User: The target is a carrier domain-containing protein from Protofrankia, and the binder is a nanobody.

Target sequence: MTKNLEITVDREELRGLVADAIERPPAEVVDDADFISELDLDSLMMLEIVVRLEKRYRIKVKDEEFAGITSLNGVYDLVTAKLGGT

Starting nanobody: QVQLQESGGGLVMTGGSLRLSCAVSGRTSDVNIMAWFRQAPGKEREFVSGMRLEDGSTYSADSVKDRFTISRDKTKNTVYLQMNSLKPEDTAVYYCAASERDLFDHVEHEILYDYWGQGTQVTVSS

Folding the sequences together gives this model.
Amino acid sequence: MTKNLEITVDREELRGLVADAIERPPAEVVDDADFISELDLDSLMMLEIVVRLEKRYRIKVKDEEFAGITSLNGVYDLVTAKLGGT
Amino acid sequence: QVQLQESGGGLVMTGGSLRLSCAVSGRTSDVNIMAWFRQAPGKEREFVSGMRLEDGSTYSADSVKDRFTISRDKTKNTVYLQMNSLKPEDTAVYYCAASERDLFDHVEHEILYDYWGQGTQVTVSS
């Protein structure tokens, strides 16, 4: 069985990436803050986040996976899963 | 992985017509949306017209919607831009773009597009 590289996601780097994509201060991107209801994120901002994640982590995010990205916690879980298994 | 090549540009008089072509090669079955953008000297690149390949739905910028028509020939993997009633303000480099995403609500936004051609010059003279 081939050993996989163990990869961890830096939550503060991720917060900065998300904050920059939506043009908000990192302090507003609280871990469980709902992107839509609390940060007024729209679908274009969601695409911006996804494209930046794909470039930074060299991952591919499918369109059906967008629904699970509703907070910083959701982004963290998605990126962690992509790096750990795919 | 997908390659795009524009052709058909050139010099045309005001009121004239041109048809641009975009040949698509490589993993063409992965492409869901195709569009044309243009960039005039000193200006930002702007959306012109786009098509959702699955159902043939189209959307065009207001400035061109009555004069430009996007279409495709599925058998040749080619998308076209028919440009009629050309005006000097249509002078620009025209780019073909393609997306693997099926997010047609964002057809006019550059962030949607994964692949871009090299561009073809269209010059409309008085």

Expert: Every structure here is a computed model, and every binding outcome is predicted rather than measured.

User: What do the binder replacements D102A and I111S do in the first trial?

Expert: Asp102 makes a backbone hydrogen bond to target Asp63, and Ile111 rests against target Leu47 and Val51. Computed binding goes down. No reliable pose emerges, possibly because serine is too small and polar for that hydrophobic patch.

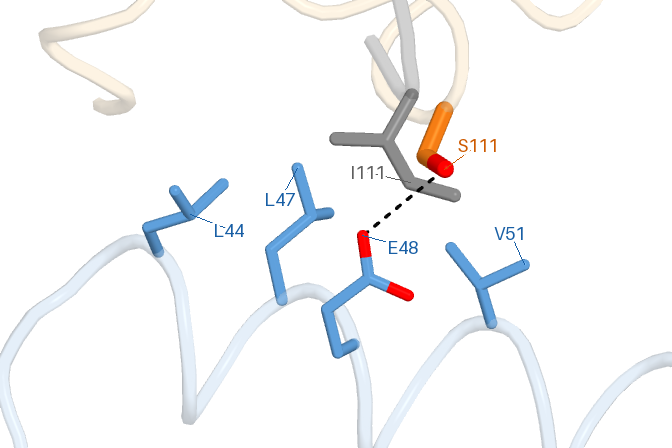
I111S beside target Leu47 and Val51, with the old side chain gray, the new one orange and target residues blue. Each close-up shows one of several predicted models, with close polar atoms joined by dashes; a bond that most other predictions lack is treated as absent in the text.

User: What about H106S with H109M?

Expert: His106 hydrogen-bonds to target Ser43 and lies against Leu44 and Leu47, while the binder's His109 also meets target Leu44. The pair is predicted to be very damaging. The binding geometry is uncertain, but losing both rings may leave this helix poorly covered.

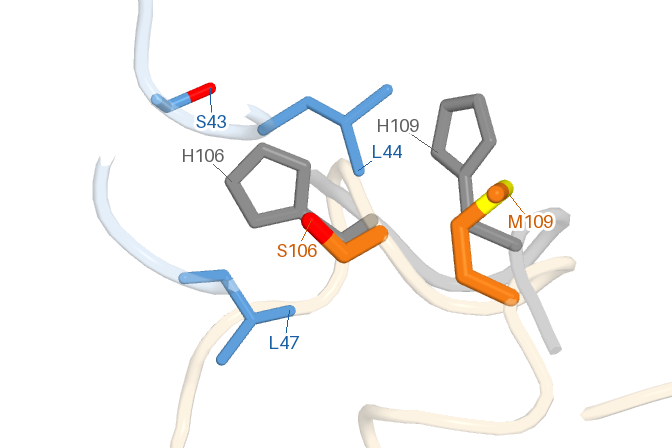
H106S and H109M with target Ser43, Leu44 and Leu47.

User: And R101L with L103T?

Expert: Arg101 forms salt bridges with target Glu54 and Asp63, bonds to Val61's backbone, touches Leu47 and sits near the like-charged Lys60. Binder Leu103 contacts target Asp63 and Phe66. Computed binding falls sharply, with no dependable pose. Losing both the charge pairing and some hydrophobic bulk is a plausible cause.

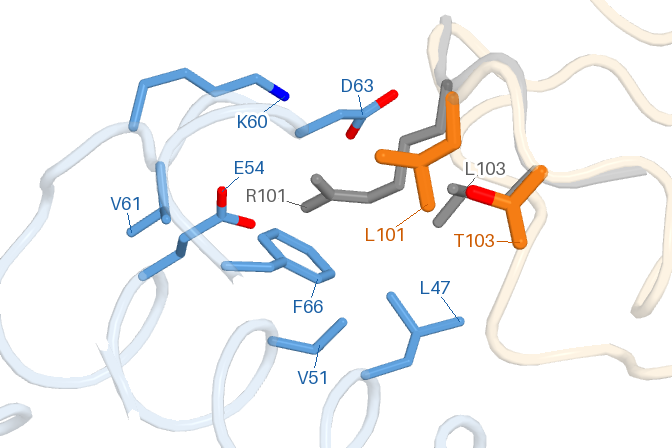
R101L and L103T overlaid on the earlier pose, near target Glu54, Asp63 and Phe66.

User: How do L103R and L112F fare?

Expert: Leu103 sits against target Asp63 and Phe66, whereas Leu112 only grazes target Leu47. This variant is expected to be a weaker binder. Both new residues make only glancing contact, and binder Arg101 loses its bonds to target Val61 and Asp63. Arginine probably suits the surface around Phe66 less than leucine does.

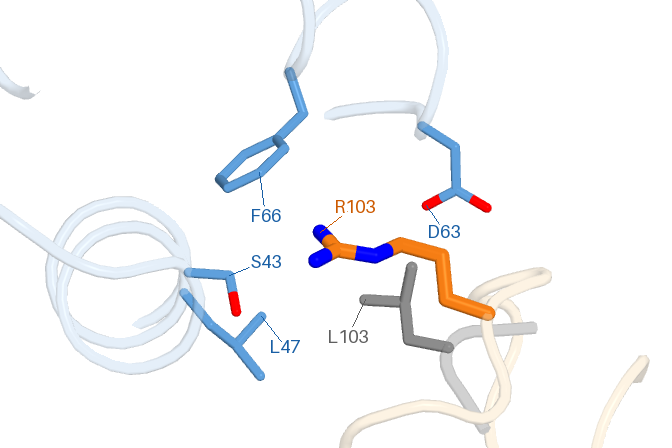
L103R with target Ser43, Asp63 and Phe66.

User: What happens with D102R and H109I?

Expert: Asp102's backbone bonds to target Asp63, and His109 leans on target Leu44. Computed binding drops. The model offers no trustworthy placement, so contacts cannot explain why.

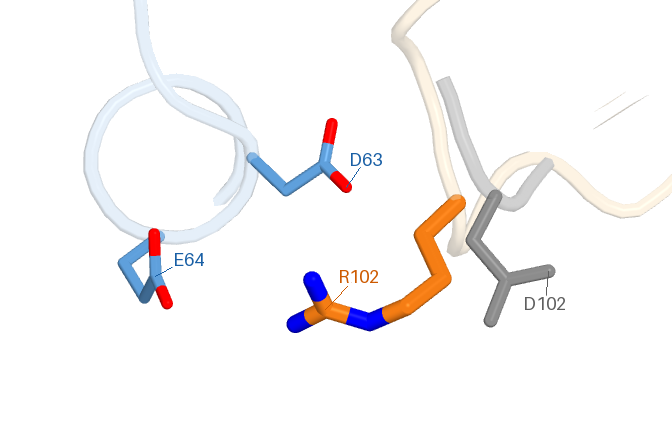
D102R near target Asp63 and Glu64.

User: And D102S with I111M?

Expert: Asp102 has that same backbone bond, and Ile111 covers target Leu47 and Val51. The replacements are predicted to be damaging. New contacts are unresolved, though flexible methionine may fit less snugly than branched isoleucine.

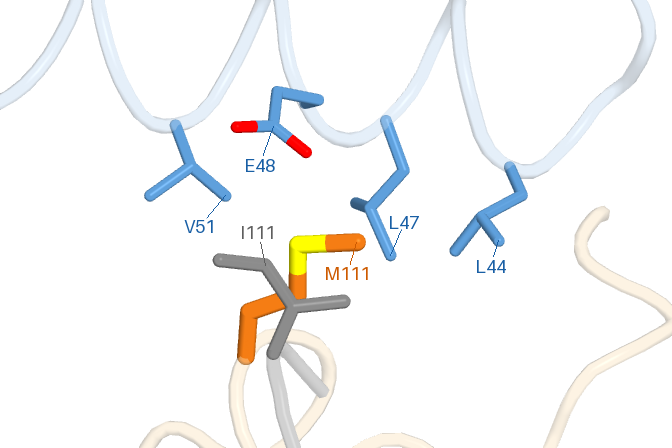
I111M beside target Leu47 and Val51.

User: What follows from H106R and H109I?

Expert: Together, these histidines cover target Ser43, Leu44 and Leu47. A much weaker binder is expected. No convincing pose appears; perhaps a long, charged arginine sits poorly against the leucines, although either replacement could be responsible.

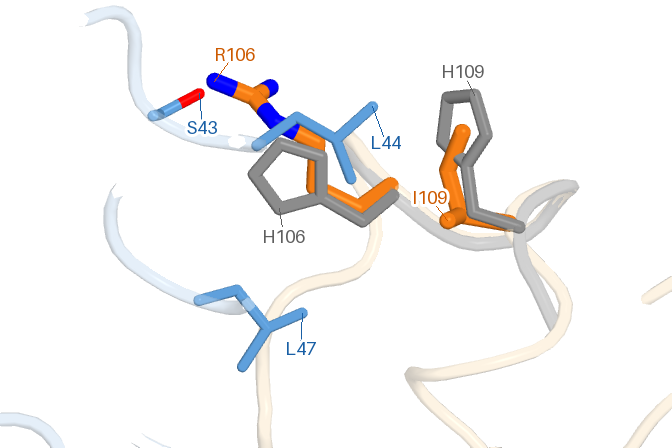
H106R and H109I overlaid on the earlier pose, by target Ser43, Leu44 and Leu47.

User: How about E100L and L112D?

Expert: Glu100 brushes target Lys60, and Leu112 brushes target Leu47. Computed binding goes down steeply, leaving the starting design still ahead. The pose is uncertain, and such faint original contacts explain little, but a carboxylate near Leu47 could be costly.

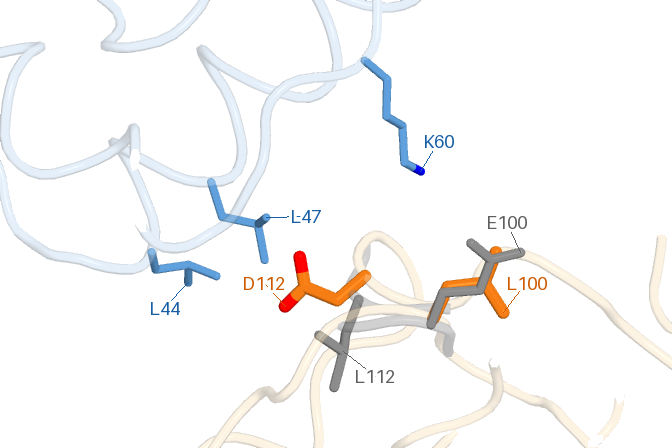
E100L and L112D overlaid on the earlier pose, near target Leu47 and Lys60.

User: What do S57K and H106N do?

Expert: Ser57, in CDR2, has no steady target contact, while His106, in CDR3, engages target Ser43, Leu44 and Leu47. The pair is predicted to be advantageous, giving the best design so far.

Lys57 also lacks a steady contact, and Asn106 retains only the packing against target Leu47. The pose shifts: binder Glu100 gains a backbone bond to target Lys60, and binder Leu103 reaches target Val61. Binder Arg101 trades target Leu47 for Val51 and gives up its bonds to Val61 and Asp63. The smaller asparagine may let the loop settle differently, but neither replacement is tested alone.

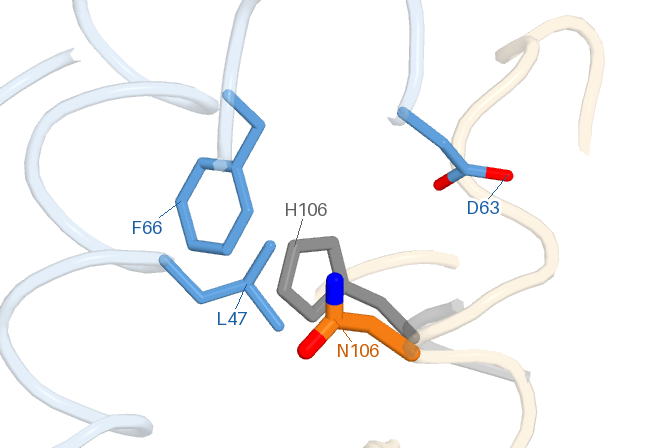
H106N with the old binder overlaid on the new pose, near target Leu47, Asp63 and Phe66.

User: Carrying both forward, what about N106Q and I111W?

Expert: Asn106 touches target Leu47, and Ile111 lies against target Leu47, Glu48 and Val51. Computed binding plunges. There is no reliable pose, and the larger side chains may crowd the helix.

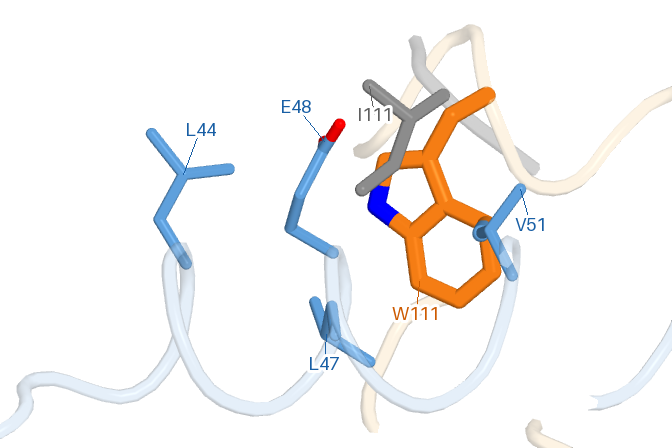
I111W beside target Leu47, Glu48 and Val51.

User: And N106F with H109W?

Expert: Asn106 meets target Leu47, while His109 spans target Leu44 and Leu47. The variant is expected to be a far weaker binder. Phe106 covers target Ser43, Leu44 and Leu47, but Trp109 keeps only target Leu44, and binder Asp105 stops packing against target Asp63. Bulky rings may disturb the rest of the loop.

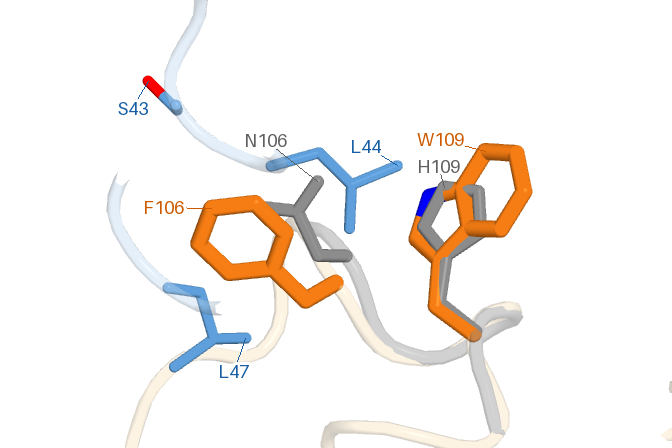
N106F and H109W with the old binder overlaid on the new pose, by target Ser43, Leu44 and Leu47.

User: What comes of D102R and L103W?

Expert: Asp102 skims the target from Lys60 to Asp63, and Leu103 contacts target Val61, Lys62 and Phe66. The combination is predicted to be severely damaging. Both new residues hydrogen-bond to target Asp63, and Trp103 spreads over target Met46, Leu47, Val50 and Phe66. However, the pose shifts, costing binder Glu100 and Phe104 their backbone bonds and Arg101 its contact with target Val51. Those losses may outweigh the added packing.

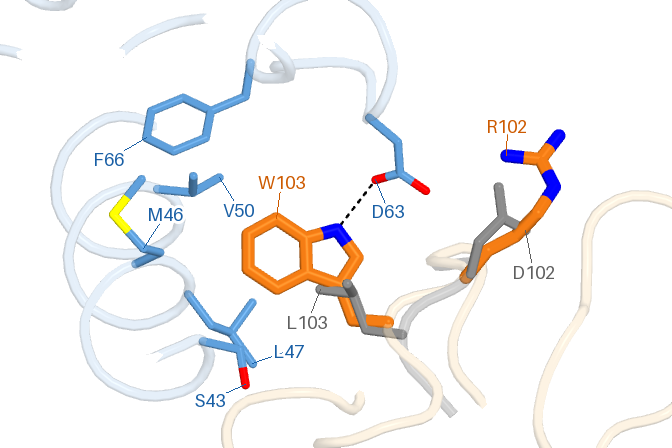
D102R and L103W with the old binder overlaid on the new pose, near target Met46, Val50, Asp63 and Phe66.

User: How do R101F and L112W compare?

Expert: Arg101 pairs with target Glu54 and rests on Val51; binder Leu112 now packs against target Leu47. Computed binding goes far down. No clear pose forms, plausibly because phenylalanine cannot make the salt bridge and tryptophan needs more room.

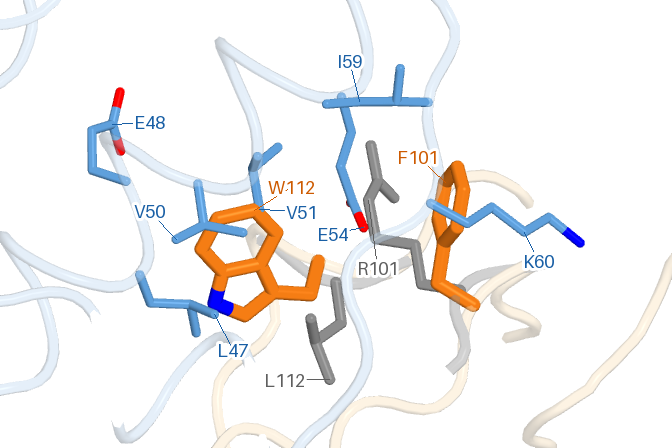
R101F and L112W overlaid on the earlier pose, near target Leu47, Val51 and Glu54.

User: What about D105L with I111F?

Expert: Asp105 lies against target Asp63 and makes a backbone bond to it, despite their like charges. Ile111 covers target Leu47, Glu48 and Val51. A much weaker binder is expected. The placement is uncertain, but a poorly fitting ring at 111 could outweigh any relief of repulsion.

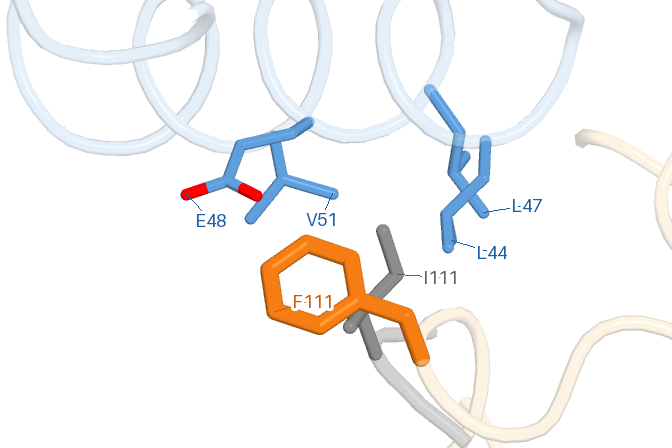
I111F beside target Leu47, Glu48 and Val51.

User: And L103K with F104Y?

Expert: Leu103 contacts target Val61, Lys62 and Phe66, and Phe104's backbone bonds to target Asp63. The pair is predicted to be highly damaging. In a shifted pose, both new residues meet target Asp63, and Tyr104 also touches target Leu47. Binder Glu100 and Arg101 gain salt bridges, but Glu100 and Asp105 lose backbone bonds. The new charge pairs apparently cannot make up for those bonds and leucine's hydrophobic fit.

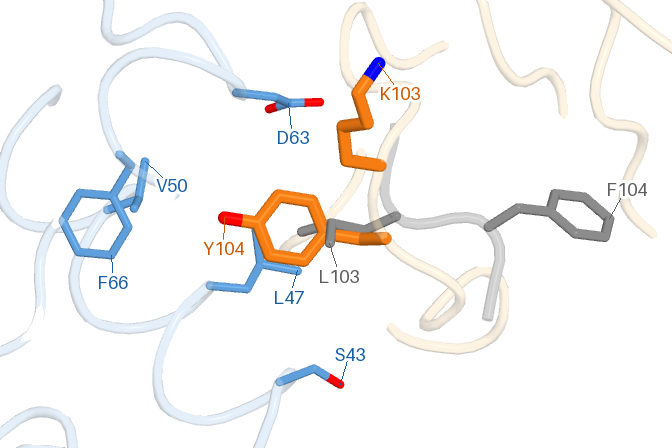
L103K and F104Y with the old binder overlaid on the new pose, near target Leu47, Asp63 and Phe66.

User: What happens with D102E and D105N?

Expert: Asp102 only grazes the target from Lys60 to Asp63, while Asp105 holds its negative charge beside target Asp63. Computed binding goes up, making this the best design so far. The longer Glu102 reaches target Lys60, and Asn105 keeps the backbone bond and packing with target Asp63 without the repulsion. Either change, or both, could explain the gain.

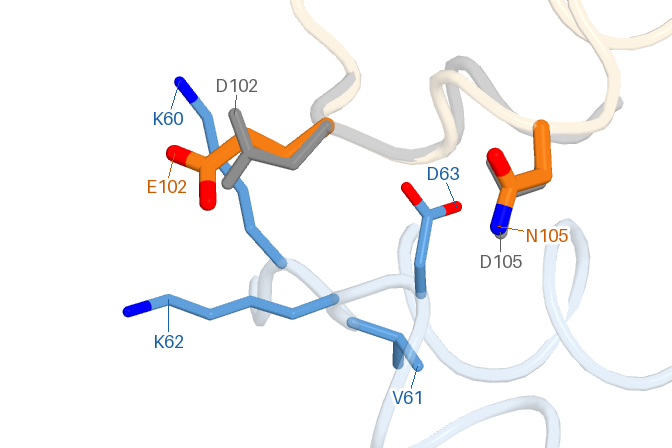
D102E and D105N with target Lys60, Val61, Lys62 and Asp63.

User: Building on that design, what do N105L and N106Y do?

Expert: Asn105 engages target Asp63, and Asn106 touches target Leu47. The result is expected to be a weaker binder. Leu105 keeps its backbone bond, both new residues reach target Phe66, and Tyr106 bonds to the backbone of target Ser43. Binder Arg52 also gains a salt bridge to target Asp63. Yet binder Leu103 and Leu112 lose their packing against target Val61 and Leu47 respectively, which may matter more.

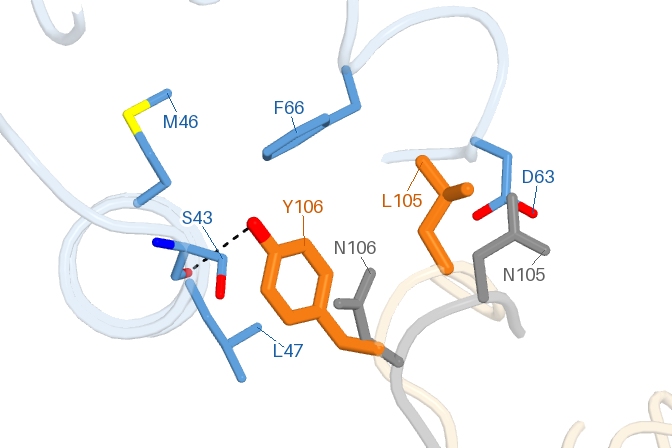
N105L and N106Y with target Ser43, Leu47, Asp63 and Phe66.

User: How about L103N and N105Y?

Expert: Leu103 rests on target Val61 and Phe66, and Asn105 on target Asp63. Computed binding drops heavily. No dependable pose emerges; polar asparagine probably matches the hydrophobic patch poorly, though tyrosine's bulk may contribute.

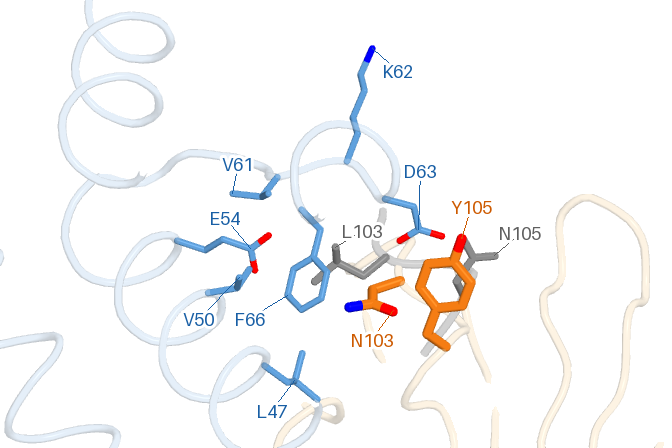
L103N and N105Y near target Val61, Asp63 and Phe66.

User: Which design is best overall, and what does this target want from a binder?

Expert: The best carries S57K, D102E, D105N and H106N, and is expected to be a much stronger binder than the starting nanobody.

Its sequence: QVQLQESGGGLVMTGGSLRLSCAVSGRTSDVNIMAWFRQAPGKEREFVSGMRLEDGKTYSADSVKDRFTISRDKTKNTVYLQMNSLKPEDTAVYYCAASERELFNNVEHEILYDYWGQGTQVTVSS

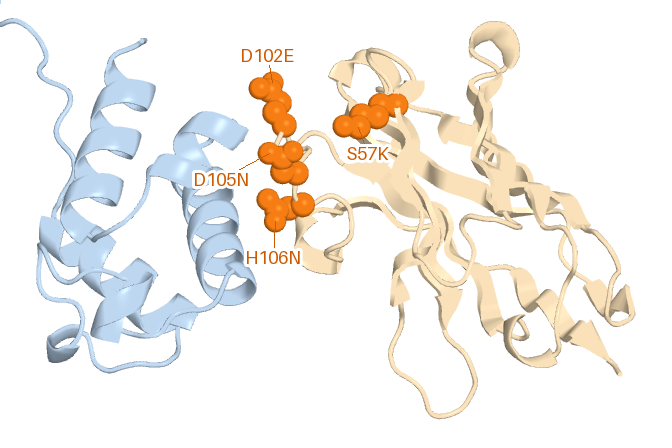
The final complex, with the target pale blue, the binder pale orange and side chains that differ from the start as orange spheres.

The predictions favor an interface carried by CDR3. Binder Arg101 supplies a positive charge for target Glu54, and Leu103 a medium-sized hydrophobic side chain for target Val61 and Phe66. Binder His109, Ile111 and Leu112, with a compact Asn106, cover the target helix around Leu44, Leu47 and Val51. Backbone bonds from binder positions 100, 104 and 105 hold target Lys60 and Asp63, alongside glutamate at 102 and neutral asparagine at 105.

The predictions disfavor removing the charge at 101, placing polar or charged residues at 103, and adding large aromatics along the loop, even when they create new contacts. Because every replacement comes paired with another, these preferences for individual positions remain inferences.